# Shaping a nanobody to a ligase D phosphoesterase surface

The surface covered by this nanobody is built mostly from loops, with a little helix and strand, and it mixes acidic side chains with aromatic rings, prolines and a lysine-bearing stretch. It belongs to a DNA ligase D 3'-phosphoesterase domain-containing protein from Methanothrix. Every structure here was computed, and every judgment about binding was drawn from those models, with nothing measured.

Target sequence: MNPDALKSYQEKRNFAVTSEPNPPKIADKRANSGSQIFVVQEHHSRQLHYDFRLEVDGVLKSWAVPKGPSMNPKDKRLAVQTEDHPIEYASFEGTIPEGEYGAGTVAIWDRGIYQNLSNKDGQEISLSQALKGGHASFWLKGKRLQGGFALTRTPRGWLLVKMRDEKAES

Starting nanobody: DVQLVESGGGVVQPGGSLRLSCVASGYTSPILLMGWYRQAPGKEREKVAHIFSNGNTYYADSAKGRFTISRDESKNTVYLQMNSLRPEDTAAYYCRAVLYRGFKEYWGQGTLVTVSS

Computed backbone of the complex, before any changes:
């Protein structure tokens, strides 16, 4: 686990209010299982959109994808980065009250694990470093989404694109 | 300004039951989830269970089948019903809440559970 990402997540918490033990450390059982998760949540509010989330350094890095992810490499899906979510949110389904951030009904559309494929100058880099650099690639192992995907920052926002591999659809 | 107050801990014999309560107050955004964590002496804190505002629950493997997390109707109080208690359940039990706004996280001070003959 990247300690900088965990420290950043913990710094968003109000430790001065909650008291001891402080800072709390939560055992990461999934680190011993070798899994990093992704989830795609279908969000129904006034308009349908999808939330694509990747576990990175103990949080869910998140993007709103209005048209949803695609298995077709020709589809360039706009992805608008949103606030990091707590890991627990990956299993959330149900209705978020009106007046709250993300109000509407949420359902899990896909979930699974992923493998980081990100690389710079021939060397593997962490997904966190790749995202900071504006290009991350990963292999998804979900029920709907399988194979290589990339997130690429552009002047208009991020694009979520399926790589041309054996899992691709046309 | 957000406070979580646990209660219901105590000493119980193996096979016994306890019900923990955690009351949240002072929050200015609705609560997204509440949960229970525990820490035995010399060990790291581990999750026991959590419950979302919509009622969806999660249980760690060590808790499945023996513990039940629930909430009151006002959604500011969470309970952990612990049945078939074992000596290895001995720990300080901490309540955690995460609010919708900013996903701010808060912890209680803990309540001690001791399972011994």
């Amino acid at each position: 686990m990247n300690p900088d990402a965990l420290k950043s997540y913990q710094e968003k918490r109000n430790f001065a209010v909650t008291s001891e033990p402080n800072p709390p450390k939560i055992a990461d059982k999934r680190a011993n299982s070798g899994s990093q998760i992704f989830v795609v949540q279908e969000h129904h509010s006034r308009q349908l959109h999808y939330d694509f989330r990747l576990e990175v350094d103990g949080v869910l890095k998140s993007w709103a994808v209005p048209k949803g992810p695609s298995m077709n490499p020709k589809d360039k899906r706009l992805a608008v980065q949103t606030e990091d979510h707590p890991i627990e949110y990956a299993s959330f389904e149900g209705t978020i009250p009106e007046g709250e951030y993300g109000a509407g009904t949420v359902a899990i559309w896909d979930r699974g694990i992923y493998q980081n494929l990100s690389n710079k100058d021939g060397q593997e880099i962490s997904l966190s470093q790749a995202l900071k650099g504006g290009h991350a690639s990963f292999w998804l192992k979900g029920k709907r989404l399988q194979g290589g995907f990339a997130l690429t920052r552009t002047p208009r926002g991020w694009l979520l694109v399926k790589m041309r591999d054996e899992k691709a659809e046309s | 300004d957000v406070q979580l107050v646990e209660s219901g801990g105590g000493v119980v014999q193996p096979g016994g039951s306890l019900r923990l309560s955690c009351v949240a107050s002072g929050y200015t955004s609705p609560i997204l989830l509440m949960g229970w964590y525990r820490q035995a002496p010399g060990k790291e804190r581990e999750k026991v269970a959590h419950i979302f505002s919509n009622g969806n629950t999660y249980y760690a493997d060590s808790a499945k089948g023996r513990f039940t997390i629930s909430r009151d109707e006002s959604k500011n109080t969470v309970y952990l019903q612990m049945n078939s208690l074992r000596p290895e359940d001995t720990a300080a039990y901490y309540c955690r809440a995460v609010l919708y706004r900013g996903f701010k996280e808060y912890w209680g001070q803990g309540t001690l559970v001791t399972v011994s003959s």

Residues are numbered sequentially along each chain, without an antibody numbering scheme. In the starting model, the binder's CDR loops lay across the target between E83 and E100, while its framework met the target loop from P24 to K29. Each variant was made from the best design so far and compared with it.

## 1. L32R and Y106R

The first variant combined L32R in CDR1 with Y106R in CDR3, and it was a much poorer predicted binder. Binder L32 had packed against target Y89, and binder Y106 against target T18. With the arginines in place, the model gave no reliable placement on the target. Trading nonpolar packing for long, charged side chains may have been costly, but the effects of the two could not be separated. The starting design was kept.

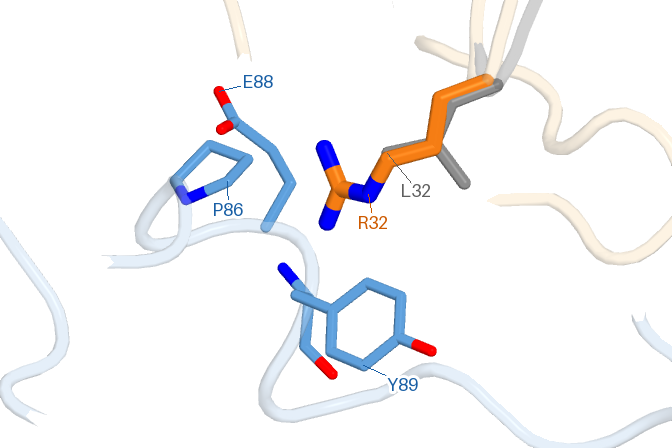
L32R is overlaid on the earlier pose near target P86, E88 and Y89, with the old side chain gray, the new one orange and target residues blue. Dashes in these pictures mark polar contacts in a single prediction; a bond that most other predictions lack is treated as absent in the text.

## 2. P30H and F52I

With P30H in CDR1 and F52I in CDR2, predicted binding was improved. Binder P30 had only packed on target E100. Histidine kept that contact, reached target P97, and hydrogen-bonded to E100 through both its backbone and its side chain. Proline has no backbone NH and no polar side chain to offer. At binder position 52, phenylalanine had touched target E88, Y89 and F92, whereas the smaller isoleucine touched only F92.

The pose also moved. Binder E44 gained packing and a salt bridge with target K25, and binder R45 reached target I26, while hydrogen bonds from binder Y37 to target E88 and from binder N56 to the target E93 backbone disappeared. Neither substitution could be credited alone, and both were carried forward.

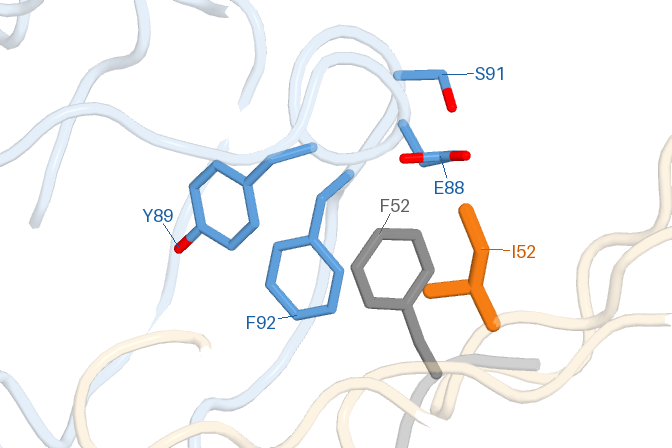
F52I is shown beside target E88, Y89, S91 and F92.

## 3. L32D and L33S

The CDR1 pair L32D and L33S ranked far lower. The binder's leucines had rested on target Y89 and E88, respectively, and without them no convincing complex emerged. Both replacements were shorter and polar, which probably removed useful packing, and the aspartate may also have been repelled by nearby E88. Both leucines stayed.

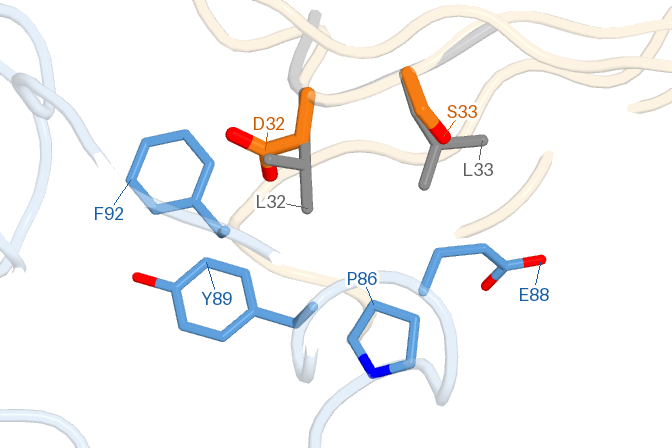
L32D and L33S are overlaid on the earlier pose near target P86, E88, Y89 and F92.

## 4. Y100A

The single CDR3 substitution Y100A made the modelled interaction much weaker. Binder Y100 had spread its ring over target I96, P97 and E100, a surface that alanine's methyl group was too small to cover. The variant's position on the target became uncertain, suggesting that this ring was an anchor of the interface. The tyrosine was retained.

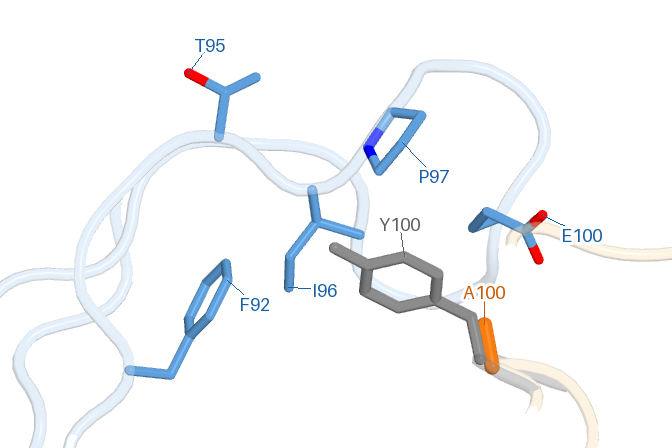
Y100A is overlaid on the earlier pose near target F92, I96, P97 and E100.

## 5. G26P and Y27W

Introducing G26P and Y27W into CDR1 reduced predicted binding. Neither binder position touched the target consistently, before or after. The pose nevertheless shifted, and binder H30 lost its backbone hydrogen bond to target E100. A rigid proline or a bulkier ring may have reshaped the loop, passing the effect along to a residue that did make contact. The pair was dropped.

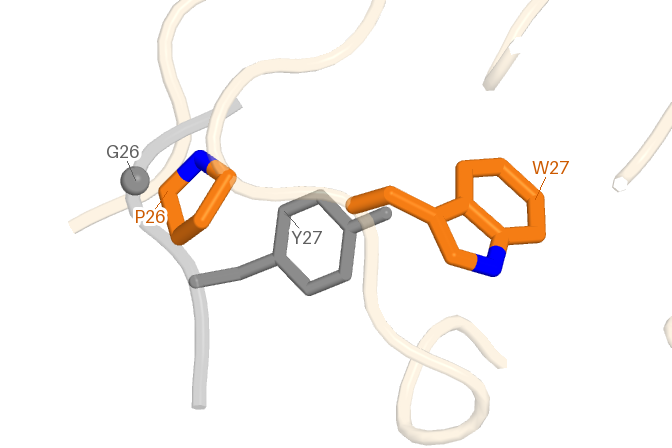
G26P and Y27W are shown with the old binder laid onto the new pose and no target residue close enough to draw.

## 6. H30E and Y100D

The variant carrying H30E and Y100D ranked far lower. Binder H30 and Y100 had both contacted target P97 and E100, and the acidic replacements left the model unable to settle on a pose. Negative charges beside the target's glutamate were a likely problem, as was the loss of the tyrosine ring. Neither substitution was kept.

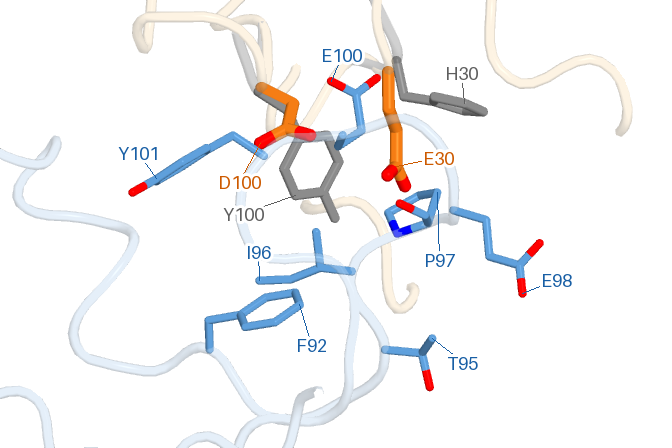
Y100D and H30E are overlaid on the earlier pose near target I96, P97, E98 and E100.

## 7. H30E

On its own, H30E also gave a much poorer predicted binder. The histidine's packing and hydrogen bonds at target E100 gave way to a complex with no dependable arrangement, even though binder Y100 remained. This substitution was therefore enough to do the damage. A glutamate side chain normally cannot donate a hydrogen bond, and it probably repelled the target's carboxylate. Histidine stayed.

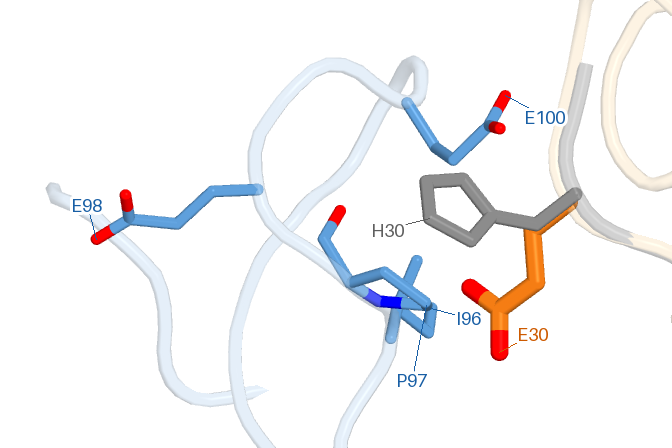
H30E is overlaid on the earlier pose near target I96, P97, E98 and E100.

## 8. N54Y

After N54Y in CDR2, the modelled interaction became far weaker. Binder N54 had packed on target F92 while hydrogen-bonding to the backbone of target E93. The tyrosine variant could not be placed with confidence. A ring might seem a good partner for F92, but the site apparently suited a compact amide that could approach the backbone closely. The asparagine was kept.

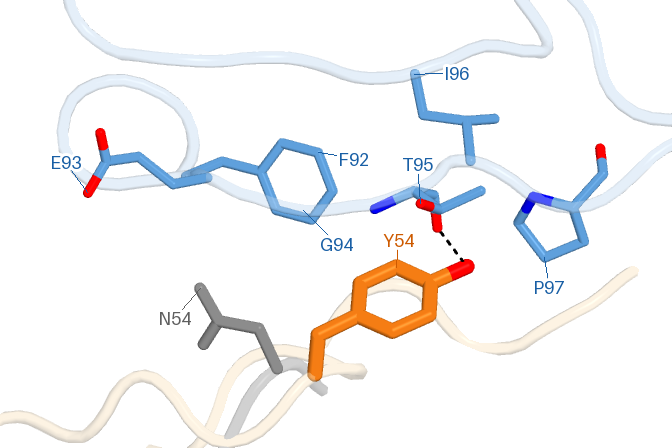
N54Y is shown beside the target stretch from F92 to P97.

## 9. Y27L and Y100F

Pairing Y27L in CDR1 with Y100F in CDR3 produced a better predicted binder. Binder position 27 still had no lasting contact with the target. Binder F100 kept the tyrosine's packing on target I96, P97 and E100 and added target F92. The pose shifted, and the salt bridge between binder E44 and target K25 was lost.

Removing the hydroxyl may have let the ring sit more comfortably among nonpolar side chains, although an indirect contribution from Y27L could not be excluded. This variant became the best design so far.

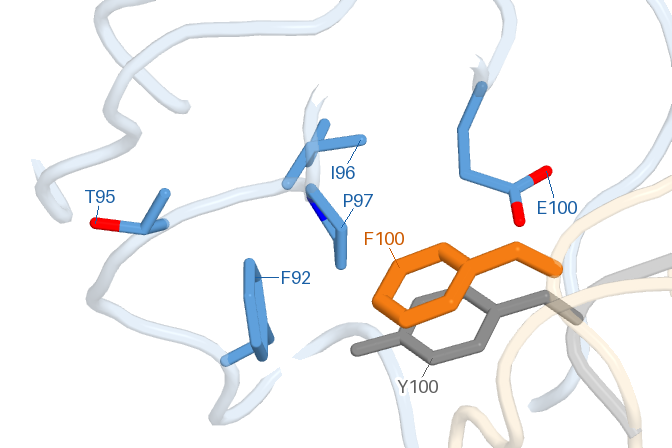
Y100F is shown beside target F92, I96, P97 and E100.

## 10. H30N and F103K

Predicted binding was sharply reduced by H30N in CDR1 together with F103K in CDR3. Binder H30 had engaged target P97 and E100, and binder F103 had packed on target E83, H85, P86 and Y89. No trustworthy pose remained. Lysine could in principle pair with E83, but it lacked the broad face of the ring, and asparagine may have been too short to stand in for histidine. Either could have been responsible, and both were discarded.

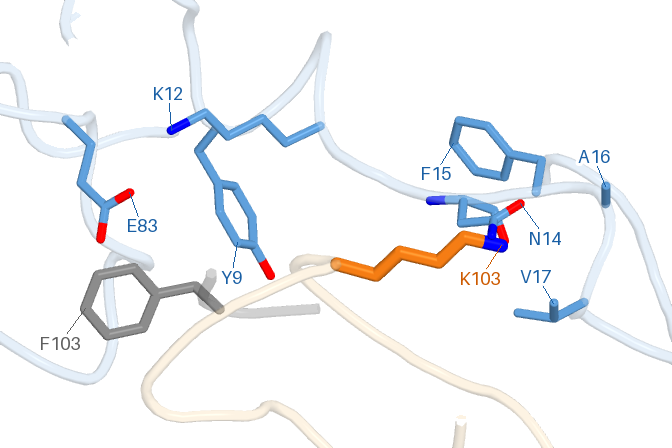
F103K is overlaid on the earlier pose, with target residues including Y9, F15, V17 and E83.

## 11. I52D and S53D

Placing I52D and S53D side by side in CDR2 made the design rank far lower. Binder I52 had packed on target F92, which binder S53 only grazed. The model found no clear way to seat the variant. Carboxylates were plausibly poor partners for an aromatic ring on an already acidic surface, and the pair was not carried forward.

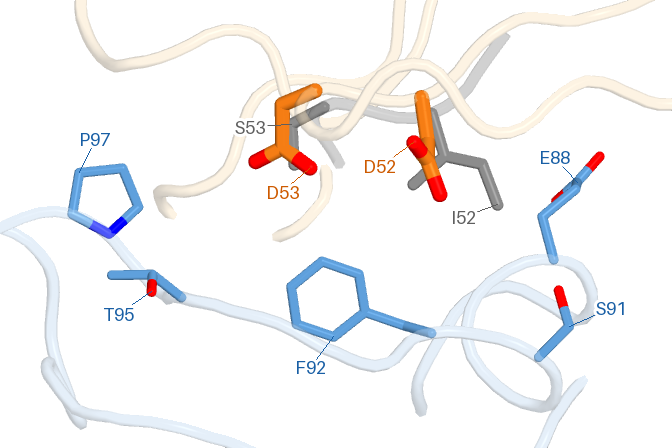
I52D and S53D are overlaid on the earlier pose near target E88, S91, F92 and T95.

## 12. L33R

The CDR1 substitution L33R left the modelled interaction much weaker. Binder L33 had packed against target E88, and with arginine there the complex was poorly defined. An opposite charge looked attractive, but E88 had already formed salt bridges with binder K47 and R96 in the starting model. Another long, positive side chain may have crowded that site while removing the leucine's packing. Leucine was retained.

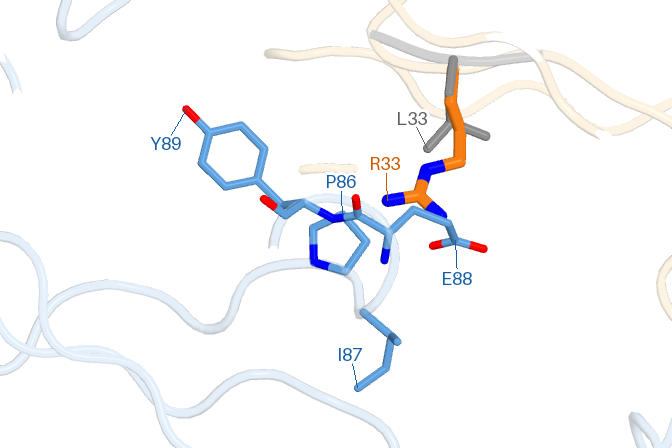
L33R is overlaid on the earlier pose near target P86, I87, E88 and Y89.

## 13. F100H and R101K

With F100H and R101K in CDR3, predicted binding was greatly reduced. Binder F100 had covered target F92, I96, P97 and E100, but histidine reached only I96. Binder R101 had brushed target G99 and E100, and lysine brushed only E100. As the pose moved, binder R45 also lost a backbone-to-backbone hydrogen bond with target K25. The smaller, more polar ring was the likelier cause, though it was not tested alone. Both substitutions were dropped.

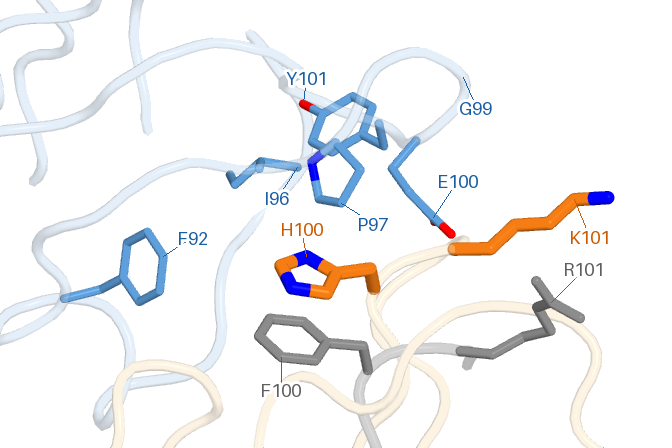
F100H and R101K are shown beside target F92, I96, P97, G99 and E100.

## 14. H30Y and N54M

The combination of H30Y in CDR1 and N54M in CDR2 was a far poorer predicted binder. Binder Y30 preserved the packing on target P97 and E100 and its own backbone hydrogen bond, but lost the side-chain bond to E100. Binder M54 packed on target G94 and gave up the asparagine's bond to the E93 backbone. Binder F100 also slipped off target P97. Packing apparently did not make up for the missing polar contacts, and neither substitution was kept.

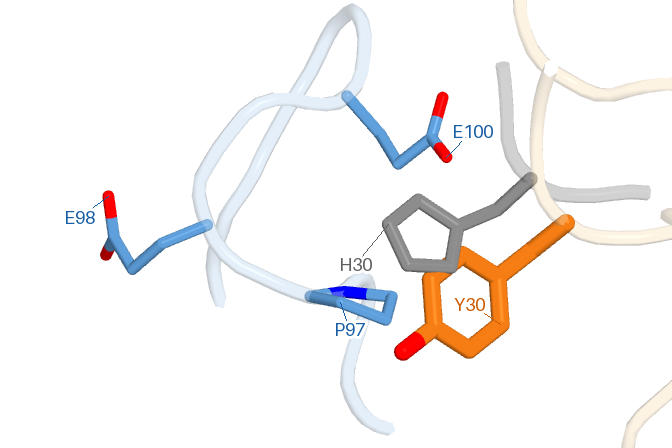
H30Y is shown beside target P97, E98 and E100.

## 15. F100W

The single CDR3 substitution F100W ranked higher. With a shift in pose, binder W100 kept the phenylalanine's contacts with target F92, I96, P97 and E100 and extended to target Y89. The larger indole ring probably covered this patch more fully, consistent with the poor showing of variants carrying alanine, aspartate or histidine here. The tryptophan was carried forward.

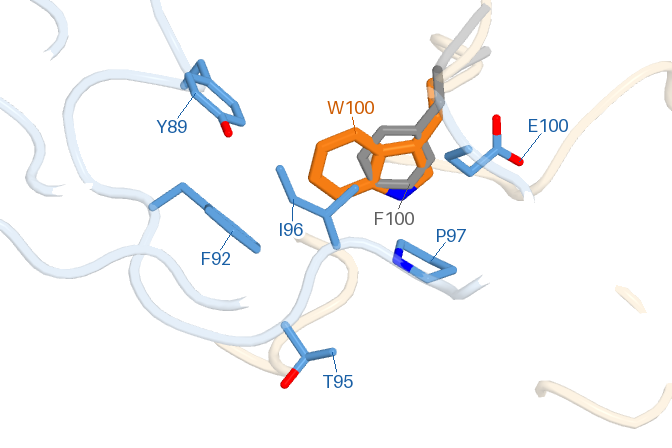
F100W is shown beside target Y89, F92, I96, P97 and E100.

## What this target wants from a binder

The best design overall carried Y27L, P30H, F52I and Y100W relative to the start. It was a far better predicted binder, and its interface was modelled with confidence.

Final nanobody: DVQLVESGGGVVQPGGSLRLSCVASGLTSHILLMGWYRQAPGKEREKVAHIISNGNTYYADSAKGRFTISRDESKNTVYLQMNSLRPEDTAAYYCRAVLWRGFKEYWGQGTLVTVSS

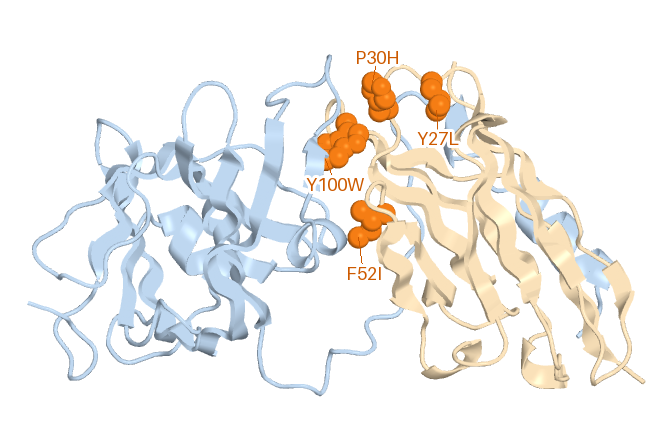
The whole final complex is shown with the target pale blue, the binder pale orange and side chains that differ from the start as orange spheres.

The predictions favored a large aromatic side chain at binder position 100, with tryptophan best among those tried, covering target Y89, F92, I96, P97 and E100. They also favored histidine at binder position 30, hydrogen-bonded to target E100, and a compact asparagine at 54, bonded to the target E93 backbone.

Around these, the favored designs kept nonpolar packing: binder L32 on target Y89, L33 on E88, I52 on F92, and F103 on E83, H85 and P86. The evidence for positions 32, 52 and 103 came only from paired substitutions. Binder K47 and R96 formed salt bridges with target E88, and binder Y37, E44, R45, E46 and W107 held the target loop from P24 to K29, although none of these was varied.

The predictions argued against acidic residues facing target E100, small or polar residues at binder position 100, and bulky replacements at 54. Above all, they discouraged trading a well-packed nonpolar side chain for a charged one, even a positive one beside a target glutamate.